User: The target is translation initiation factor IF-1 from Actinomycetota, possibly a single domain of it: MSNDDYIKASGTVLQVMGNATFKVEVEGGLEVMAKAAGRMRRGRKIRILPGDKVEVEVSTYDPTKGRIVWRYR

The starting antibody Fv, numbered sequentially along each chain, is: VH: QVQLQQSGAELAKPGASVNLSCKASGYTSTNYFIHWVKQRPGQGLEWIGYILPALGHTSYNQQFKDKATLTADKSSSTAYMQLSRLTYEDSSVYYCARRDARISEDDEVMVVWGTGTTVTVSS VL: DVLMTQIPLSLPVSLGDQASISCRSSQNLLRGGGNNYVEWYLQKPGQSPKLLIYKVSNRYSGVPDRFSGSGSGTDFTLKISRVEAEDLGVYYCFQWLRSPATFGSGTKLEIK

Computed backbone of the complex, before any changes:
Amino acid sequence: MSNDDYIKASGTVLQVMGNATFKVEVEGGLEVMAKAAGRMRRGRKIRILPGDKVEVEVSTYDPTKGRIVWRYR
Amino acid sequence: QVQLQQSGAELAKPGASVNLSCKASGYTSTNYFIHWVKQRPGQGLEWIGYILPALGHTSYNQQFKDKATLTADKSSSTAYMQLSRLTYEDSSVYYCARRDARISEDDEVMVVWGTGTTVTVSS
Amino acid sequence: DVLMTQIPLSLPVSLGDQASISCRSSQNLLRGGGNNYVEWYLQKPGQSPKLLIYKVSNRYSGVPDRFSGSGSGTDFTLKISRVEAEDLGVYYCFQWLRSPATFGSGTKLEIK
């Protein structure tokens, strides 16, 4: 399924910014300010910490912005 | 100031391939897109696709998926477009345009266009 | 694909006139956050396009305040309050919310 608004990338959480917002270094050295997707905040409390490996959807309009859609163990 | 230098005019035969380049100069961030646009003589603008060099990610207009290949070299701040299997319909001016990522404050946008590369396909 | 239909295709004016250019999209371009990703470009003869308006109504840096953009959803308008000689050329609307990004067919602003 195509999603023209987002680019999928893997990254590592650098910093917790509060309000479910995180600074993430994605592959290629791109820094992204990413918000945890609503799905990750609902139902299960998922804590995202510095050093965590995550999957980020990077905005096609502003690649400094994104959302975290998955956390790897 | 950021400027985009595009490679010089190309004359090619039908069936050939050409490589066009688009080099940024001046201070540049790593958070930008390079878009490519086609303009036939006397006609409007057609979007070909973009590349996000930081990730190597590309997106293409379906009409150009088998025609254009977009690449980039981050170390030289240069984006490339290869046009393959050229036909007379590929004769056009090709622009690159850099769109820097929004700065975290407000909706400010920086967009810079190259001066274009003319490709002429002739027997 | 989103078709961007511009009206008129040619707009002859006298210097000092108000000019109005319409762009209609074949699909609604309003995102859930209320943002529209419609831009306006001016291409002068022999030059690259220049950005005038982004996000429907925001003037790009250095663009005179006689240019204004408006609209939402499927209908968008560029207005020039008093046309000057430097404003002549071809105007394009552009959407990049939906892939493929698409330009309008163009409106040539020229002196009658």

Model: All structures and binding effects discussed here are predicted, not measured.

User: In the first round, which is predicted to bind more strongly, heavy-chain Arg102Asn or the reference, meaning the best design so far?

Model: The reference is predicted to bind more strongly. Arg102, in CDR-H3, hydrogen-bonds through its backbone to target Thr64. Asparagine could in principle do the same, but the variant cannot be placed reliably on the target, so the cause is unclear. Arg102 stays.

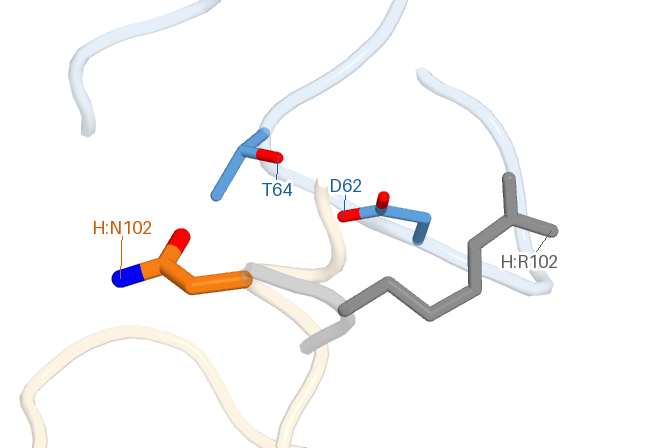
Heavy-chain Arg102Asn, overlaid on the earlier design's pose near target Asp62 and Thr64, with the old side chain gray, the new one orange and target residues blue. Throughout, dashed lines are the polar contacts of just the one model drawn; the discussion ignores those that don't recur across predictions.

User: Is heavy-chain Ala101Tyr an upgrade or a downgrade?

Model: A large predicted upgrade. Ala101, in CDR-H3, only grazes the target loop at Asp62, Pro63 and Thr64. Tyrosine packs against Asp62 and Pro63 and hydrogen-bonds to the backbone of target Tyr61, so it probably fills underused space while anchoring the loop.

Heavy-chain Arg102 loses its bond to Thr64, but heavy-chain Thr30 now meets target Gly29, and heavy-chain Asn31 bonds to the Pro63 backbone. This variant becomes the reference.

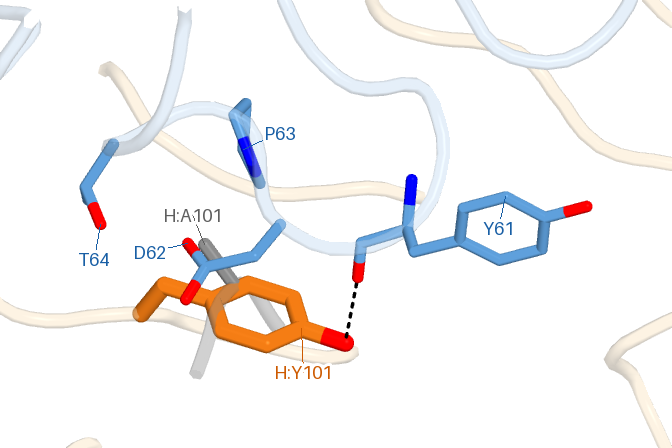
Heavy-chain Ala101Tyr beside target Tyr61, Asp62, Pro63 and Thr64.

User: Suppose heavy-chain Leu52Gln is introduced. Is binding predicted to drop?

Model: Yes, it is predicted to drop sharply. Leu52, in CDR-H2, rests against target Pro63, whereas glutamine only brushes Ile7, Leu30, Val58 and Pro63. These nonpolar neighbors probably offer little to a polar amide.

Heavy-chain Asn31 loses its bond to Pro63, and heavy-chain Leu55 shifts from target Ala9 and Glu27 to Val58. New packing on target Thr60 and Tyr61 does not compensate, and Leu52 is kept.

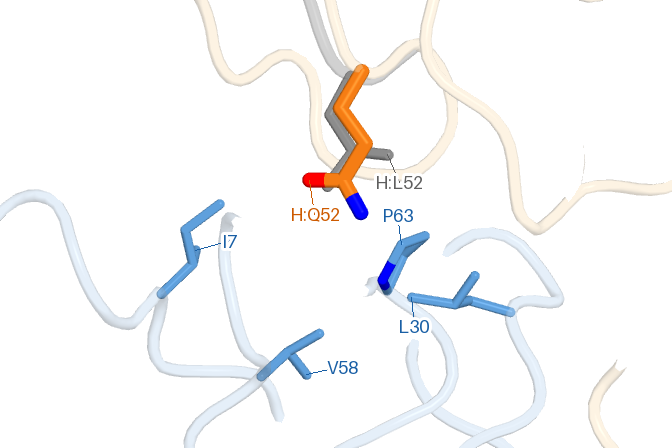
Heavy-chain Leu52Gln among target Ile7, Leu30, Val58 and Pro63.

User: What is the expected outcome of light-chain Trp96Arg?

Model: Binding is likely improved relative to the reference. Trp96, in CDR-L3, packs against target Tyr61, while arginine hydrogen-bonds to that residue's backbone. The bond may be worth more than the ring contact, and a positive charge may suit a loop carrying Asp62, although no salt bridge to it appears. Heavy-chain Thr30 loses its packing on target Gly29. The reference now carries both heavy-chain Tyr101 and light-chain Arg96.

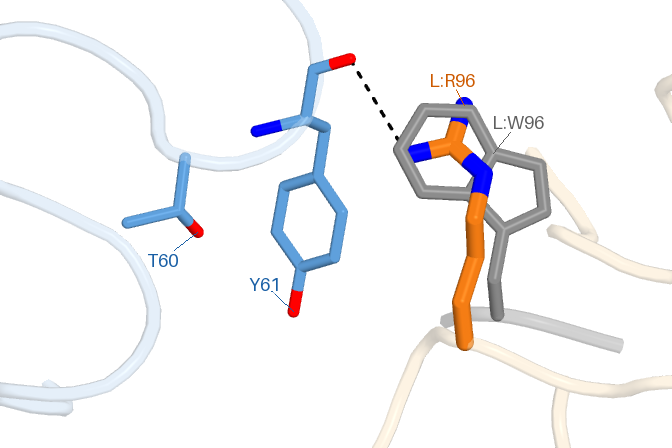
Light-chain Trp96Arg next to target Thr60 and Tyr61.

User: Is heavy-chain Leu52Phe good or bad for binding?

Model: Bad, by the prediction. Phenylalanine keeps leucine's contact with target Pro63 and adds Ile7 and Leu30, but heavy-chain Asn31 again loses its bond to the Pro63 backbone. The larger ring may nudge the loop out of place. Taken with glutamine, this suggests the site needs both nonpolar character and the right size, so leucine stays.

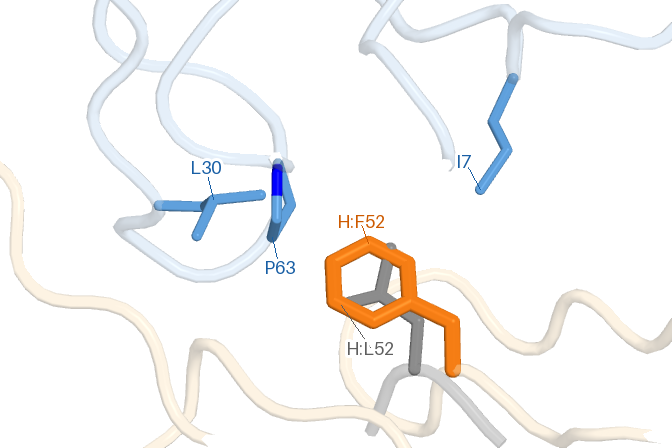
Heavy-chain Leu52Phe with target Ile7, Leu30 and Pro63.

User: Does binding survive light-chain Gly32Asp intact?

Model: Yes, predicted binding is essentially intact. Neither glycine nor aspartate makes a lasting target contact from this CDR-L1 position, so the added charge apparently has nothing to act on. The reference keeps glycine.

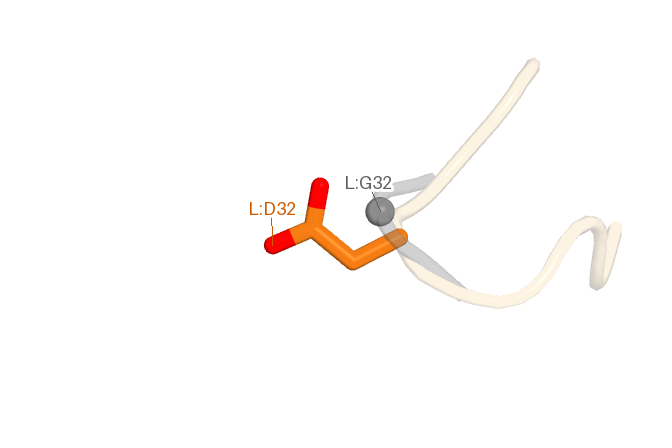
Light-chain Gly32Asp, with no target residue near enough to be drawn.

User: How does heavy-chain Tyr101Lys rank against the reference?

Model: The reference is predicted to bind more strongly. Lysine forms a salt bridge with target Asp62 and packs against Asp62 and Thr64, but gives up tyrosine's bond to the Tyr61 backbone and its packing on Pro63.

Heavy-chain Thr30 regains its packing on target Gly29, while heavy-chain Asp107 loses its salt bridge to target Lys65. One ion pair is thus traded for another, which seems too little to repay the lost tyrosine contacts. Tyr101 remains.

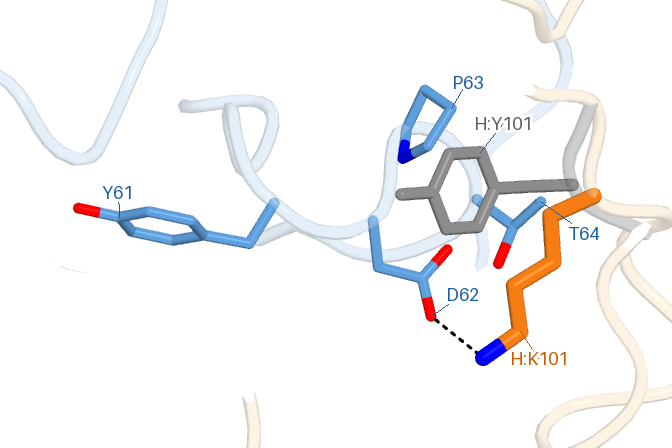
Heavy-chain Tyr101Lys beside target Tyr61, Asp62, Pro63 and Thr64.

User: Would light-chain Tyr37Val be an upgrade or a downgrade?

Model: Neither; it is predicted to be a sideways move. Both side chains pack against target Tyr61 from CDR-L1. Light-chain Arg96 gains packing on Tyr61, while light-chain Leu97 loses its packing and hydrogen bond there, and light-chain Arg31 loses its salt bridge to target Asp5. The contacts do not explain why those losses cost so little. The reference is unchanged.

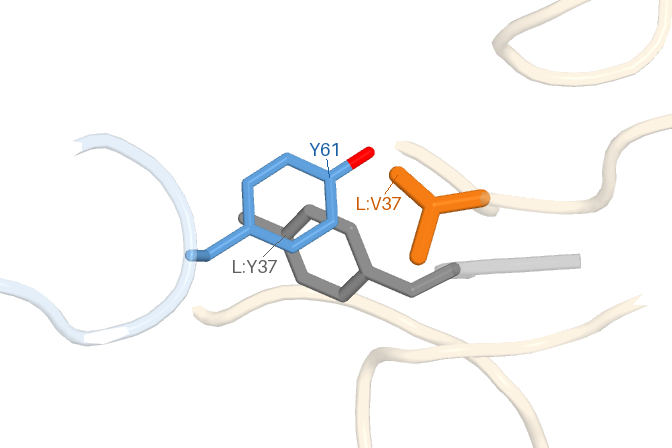
Light-chain Tyr37Val against target Tyr61.

User: With heavy-chain Tyr32Trp, is binding predicted to drop?

Model: Yes, a drop is predicted. Tyr32, in CDR-H1, makes only glancing contact with target Pro63, and tryptophan makes no lasting contact at all. So small a loss hardly explains the result, though the bulkier ring might disturb the antibody's own loops. Tyr32 is retained.

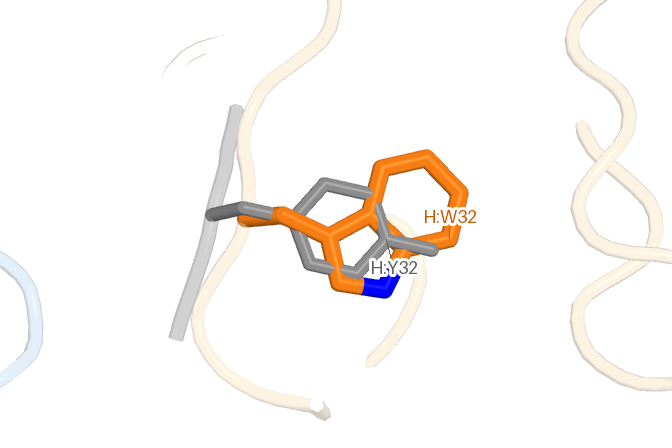
Heavy-chain Tyr32Trp, with no target residue within drawing range.

User: What should we expect from heavy-chain Tyr101Met?

Model: Binding is likely to be severely impaired. Methionine still packs against target Asp62 and Pro63, but tyrosine's bond to the Tyr61 backbone is gone. Heavy-chain Leu55 also loses target Ala9, while heavy-chain Thr30 picks up Gly29.

Alanine, lysine and methionine all lack that bond and all fare worse than tyrosine, which suggests that the bond, perhaps with the rigid ring, matters beyond simply filling space. Lysine's salt bridge may explain its milder decline. Tyr101 stays.

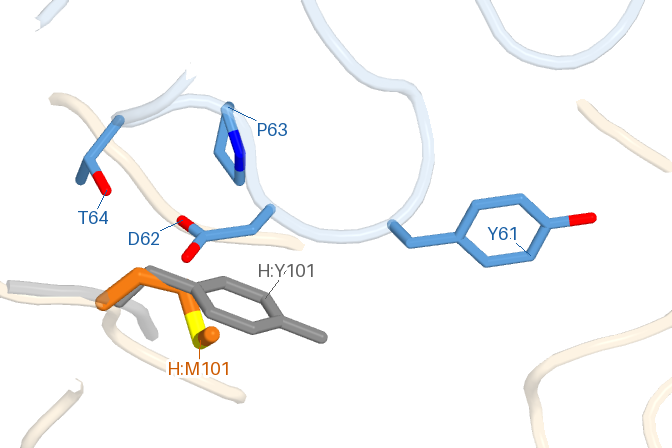
Heavy-chain Tyr101Met near target Tyr61, Asp62, Pro63 and Thr64.

User: Good or bad for binding: light-chain Tyr37Leu?

Model: Neither good nor bad, as modelled. Leucine packs against target Tyr61 just as tyrosine does, and the other contacts hold. Since valine is also tolerated, ordinary nonpolar contact seems sufficient here, without a ring or hydroxyl. The reference keeps Tyr37.

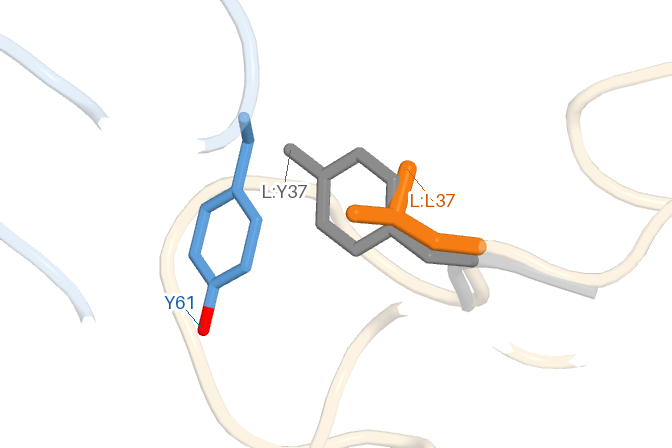
Light-chain Tyr37Leu against target Tyr61.

User: Does binding come through heavy-chain Leu55Phe intact?

Model: No, it is predicted to weaken greatly. Leu55, in CDR-H2, nestles against target Ile7, Ala9, Glu27 and Leu30. Phenylalanine keeps all but Glu27 and also reaches Val26 and Val58.

However, heavy-chain Thr30 loses a hydrogen bond to the backbone of target Gly29, and light-chain Leu97 stops packing on target Tyr61. The ring may be too bulky for this patch, shifting the antibody enough to loosen distant contacts. Leu55 is kept.

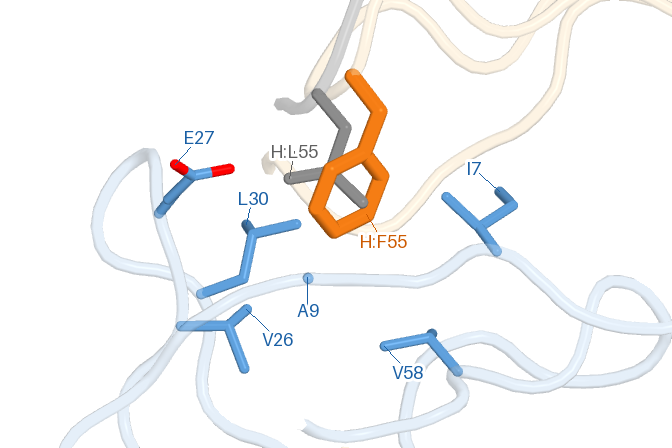
Heavy-chain Leu55Phe among target Ile7, Ala9, Val26, Glu27, Leu30 and Val58.

User: Which binds more strongly, heavy-chain Phe33Ser or the reference?

Model: Neither; they look equivalent in the prediction. Phe33, in CDR-H1, packs against target Thr60 and Pro63, and serine makes no stable contact. Heavy-chain Thr30 and Asn31 also lose their bonds to the target backbone at Gly29, Glu31 and Pro63.

New packing may offset this: heavy-chain Asn31 on target Pro63, heavy-chain Leu55 on Val58, and light-chain Arg96 on Tyr61. Because the Asn31 bond to Pro63 disappears here without evident cost, its loss alone probably does not explain the results at heavy-chain position 52. Phe33 stays.

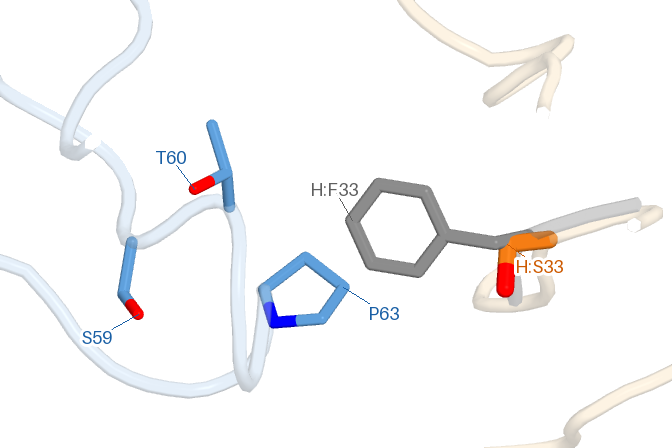
Heavy-chain Phe33Ser near target Ser59, Thr60 and Pro63.

User: Is light-chain Ser99Ile a step up or down?

Model: Neither; the prediction is a sideways move. This CDR-L3 position has no persistent target contact with either residue, so the extra nonpolar surface presumably finds no partner. Serine remains.

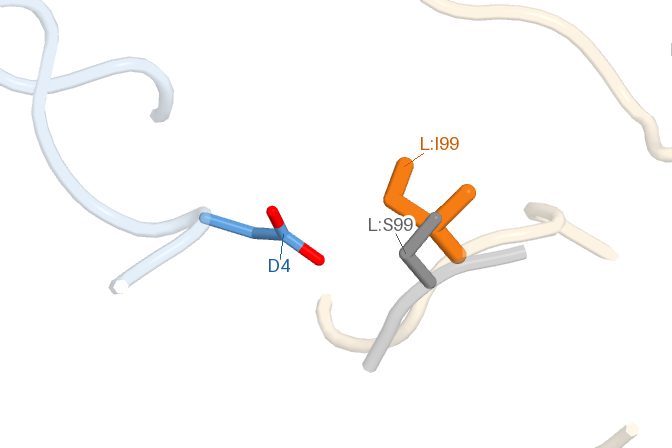
Light-chain Ser99Ile with target Asp4.

User: If heavy-chain Ser104Ala is introduced, is binding predicted to drop?

Model: No, it is predicted to stay level. Serine and alanine both merely skim target Lys65 from CDR-H3, so the hydroxyl appears to contribute little. The reference is unchanged.

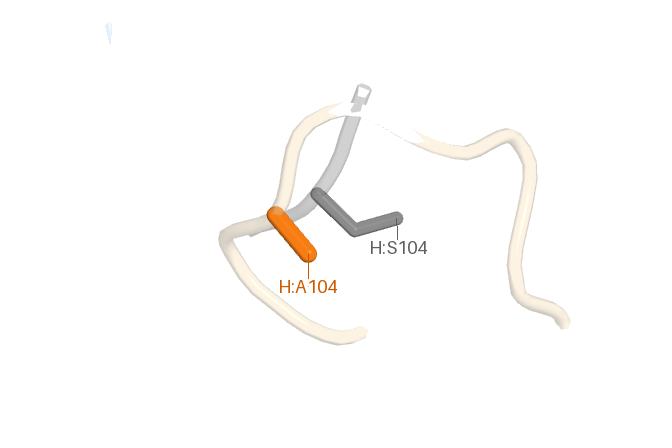
Heavy-chain Ser104Ala, with no target residue close enough to be shown.

User: Which design is best overall?

Model: The one carrying heavy-chain Ala101Tyr and light-chain Trp96Arg. It is predicted to bind far better than the start, with moderate confidence in the modelled interface.

Its sequence is: VH: QVQLQQSGAELAKPGASVNLSCKASGYTSTNYFIHWVKQRPGQGLEWIGYILPALGHTSYNQQFKDKATLTADKSSSTAYMQLSRLTYEDSSVYYCARRDYRISEDDEVMVVWGTGTTVTVSS VL: DVLMTQIPLSLPVSLGDQASISCRSSQNLLRGGGNNYVEWYLQKPGQSPKLLIYKVSNRYSGVPDRFSGSGSGTDFTLKISRVEAEDLGVYYCFQRLRSPATFGSGTKLEIK

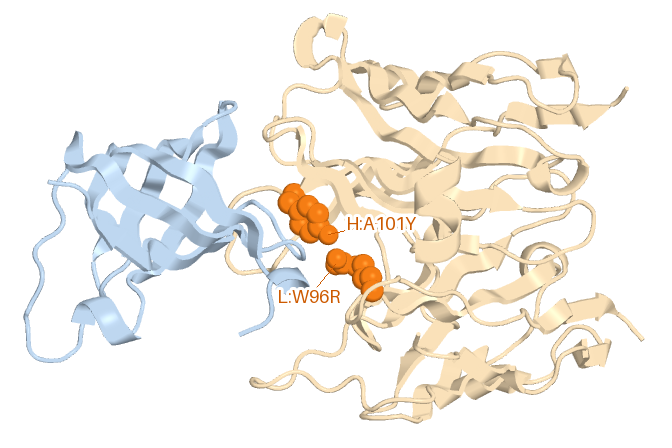
The whole final complex, with the target pale blue, the antibody pale orange and side chains that differ from the start as orange spheres.

User: What does this target want from a binder?

Model: The predictions favor gripping the target loop from Thr60 to Thr64, especially the backbone of Tyr61. Both improvements add a hydrogen bond there, from tyrosine at heavy-chain 101, which also packs on Asp62 and Pro63, and from arginine at light-chain 96.

They also favor medium-sized aliphatic side chains in CDR-H2: heavy-chain Leu52 on target Pro63, and heavy-chain Leu55 on the patch around Ile7, Ala9 and Leu30. Heavy-chain Tyr32 and Arg102 are best left in place, although the reasons are unclear. Light-chain 32, 37 and 99 and heavy-chain 33 and 104 tolerate the replacements tried, without gain.

The predictions argue against phenylalanine at heavy-chain 52 or 55, glutamine at 52, and trading the tyrosine at 101 for a salt bridge or packing alone. Touching more target residues does not by itself improve predicted binding.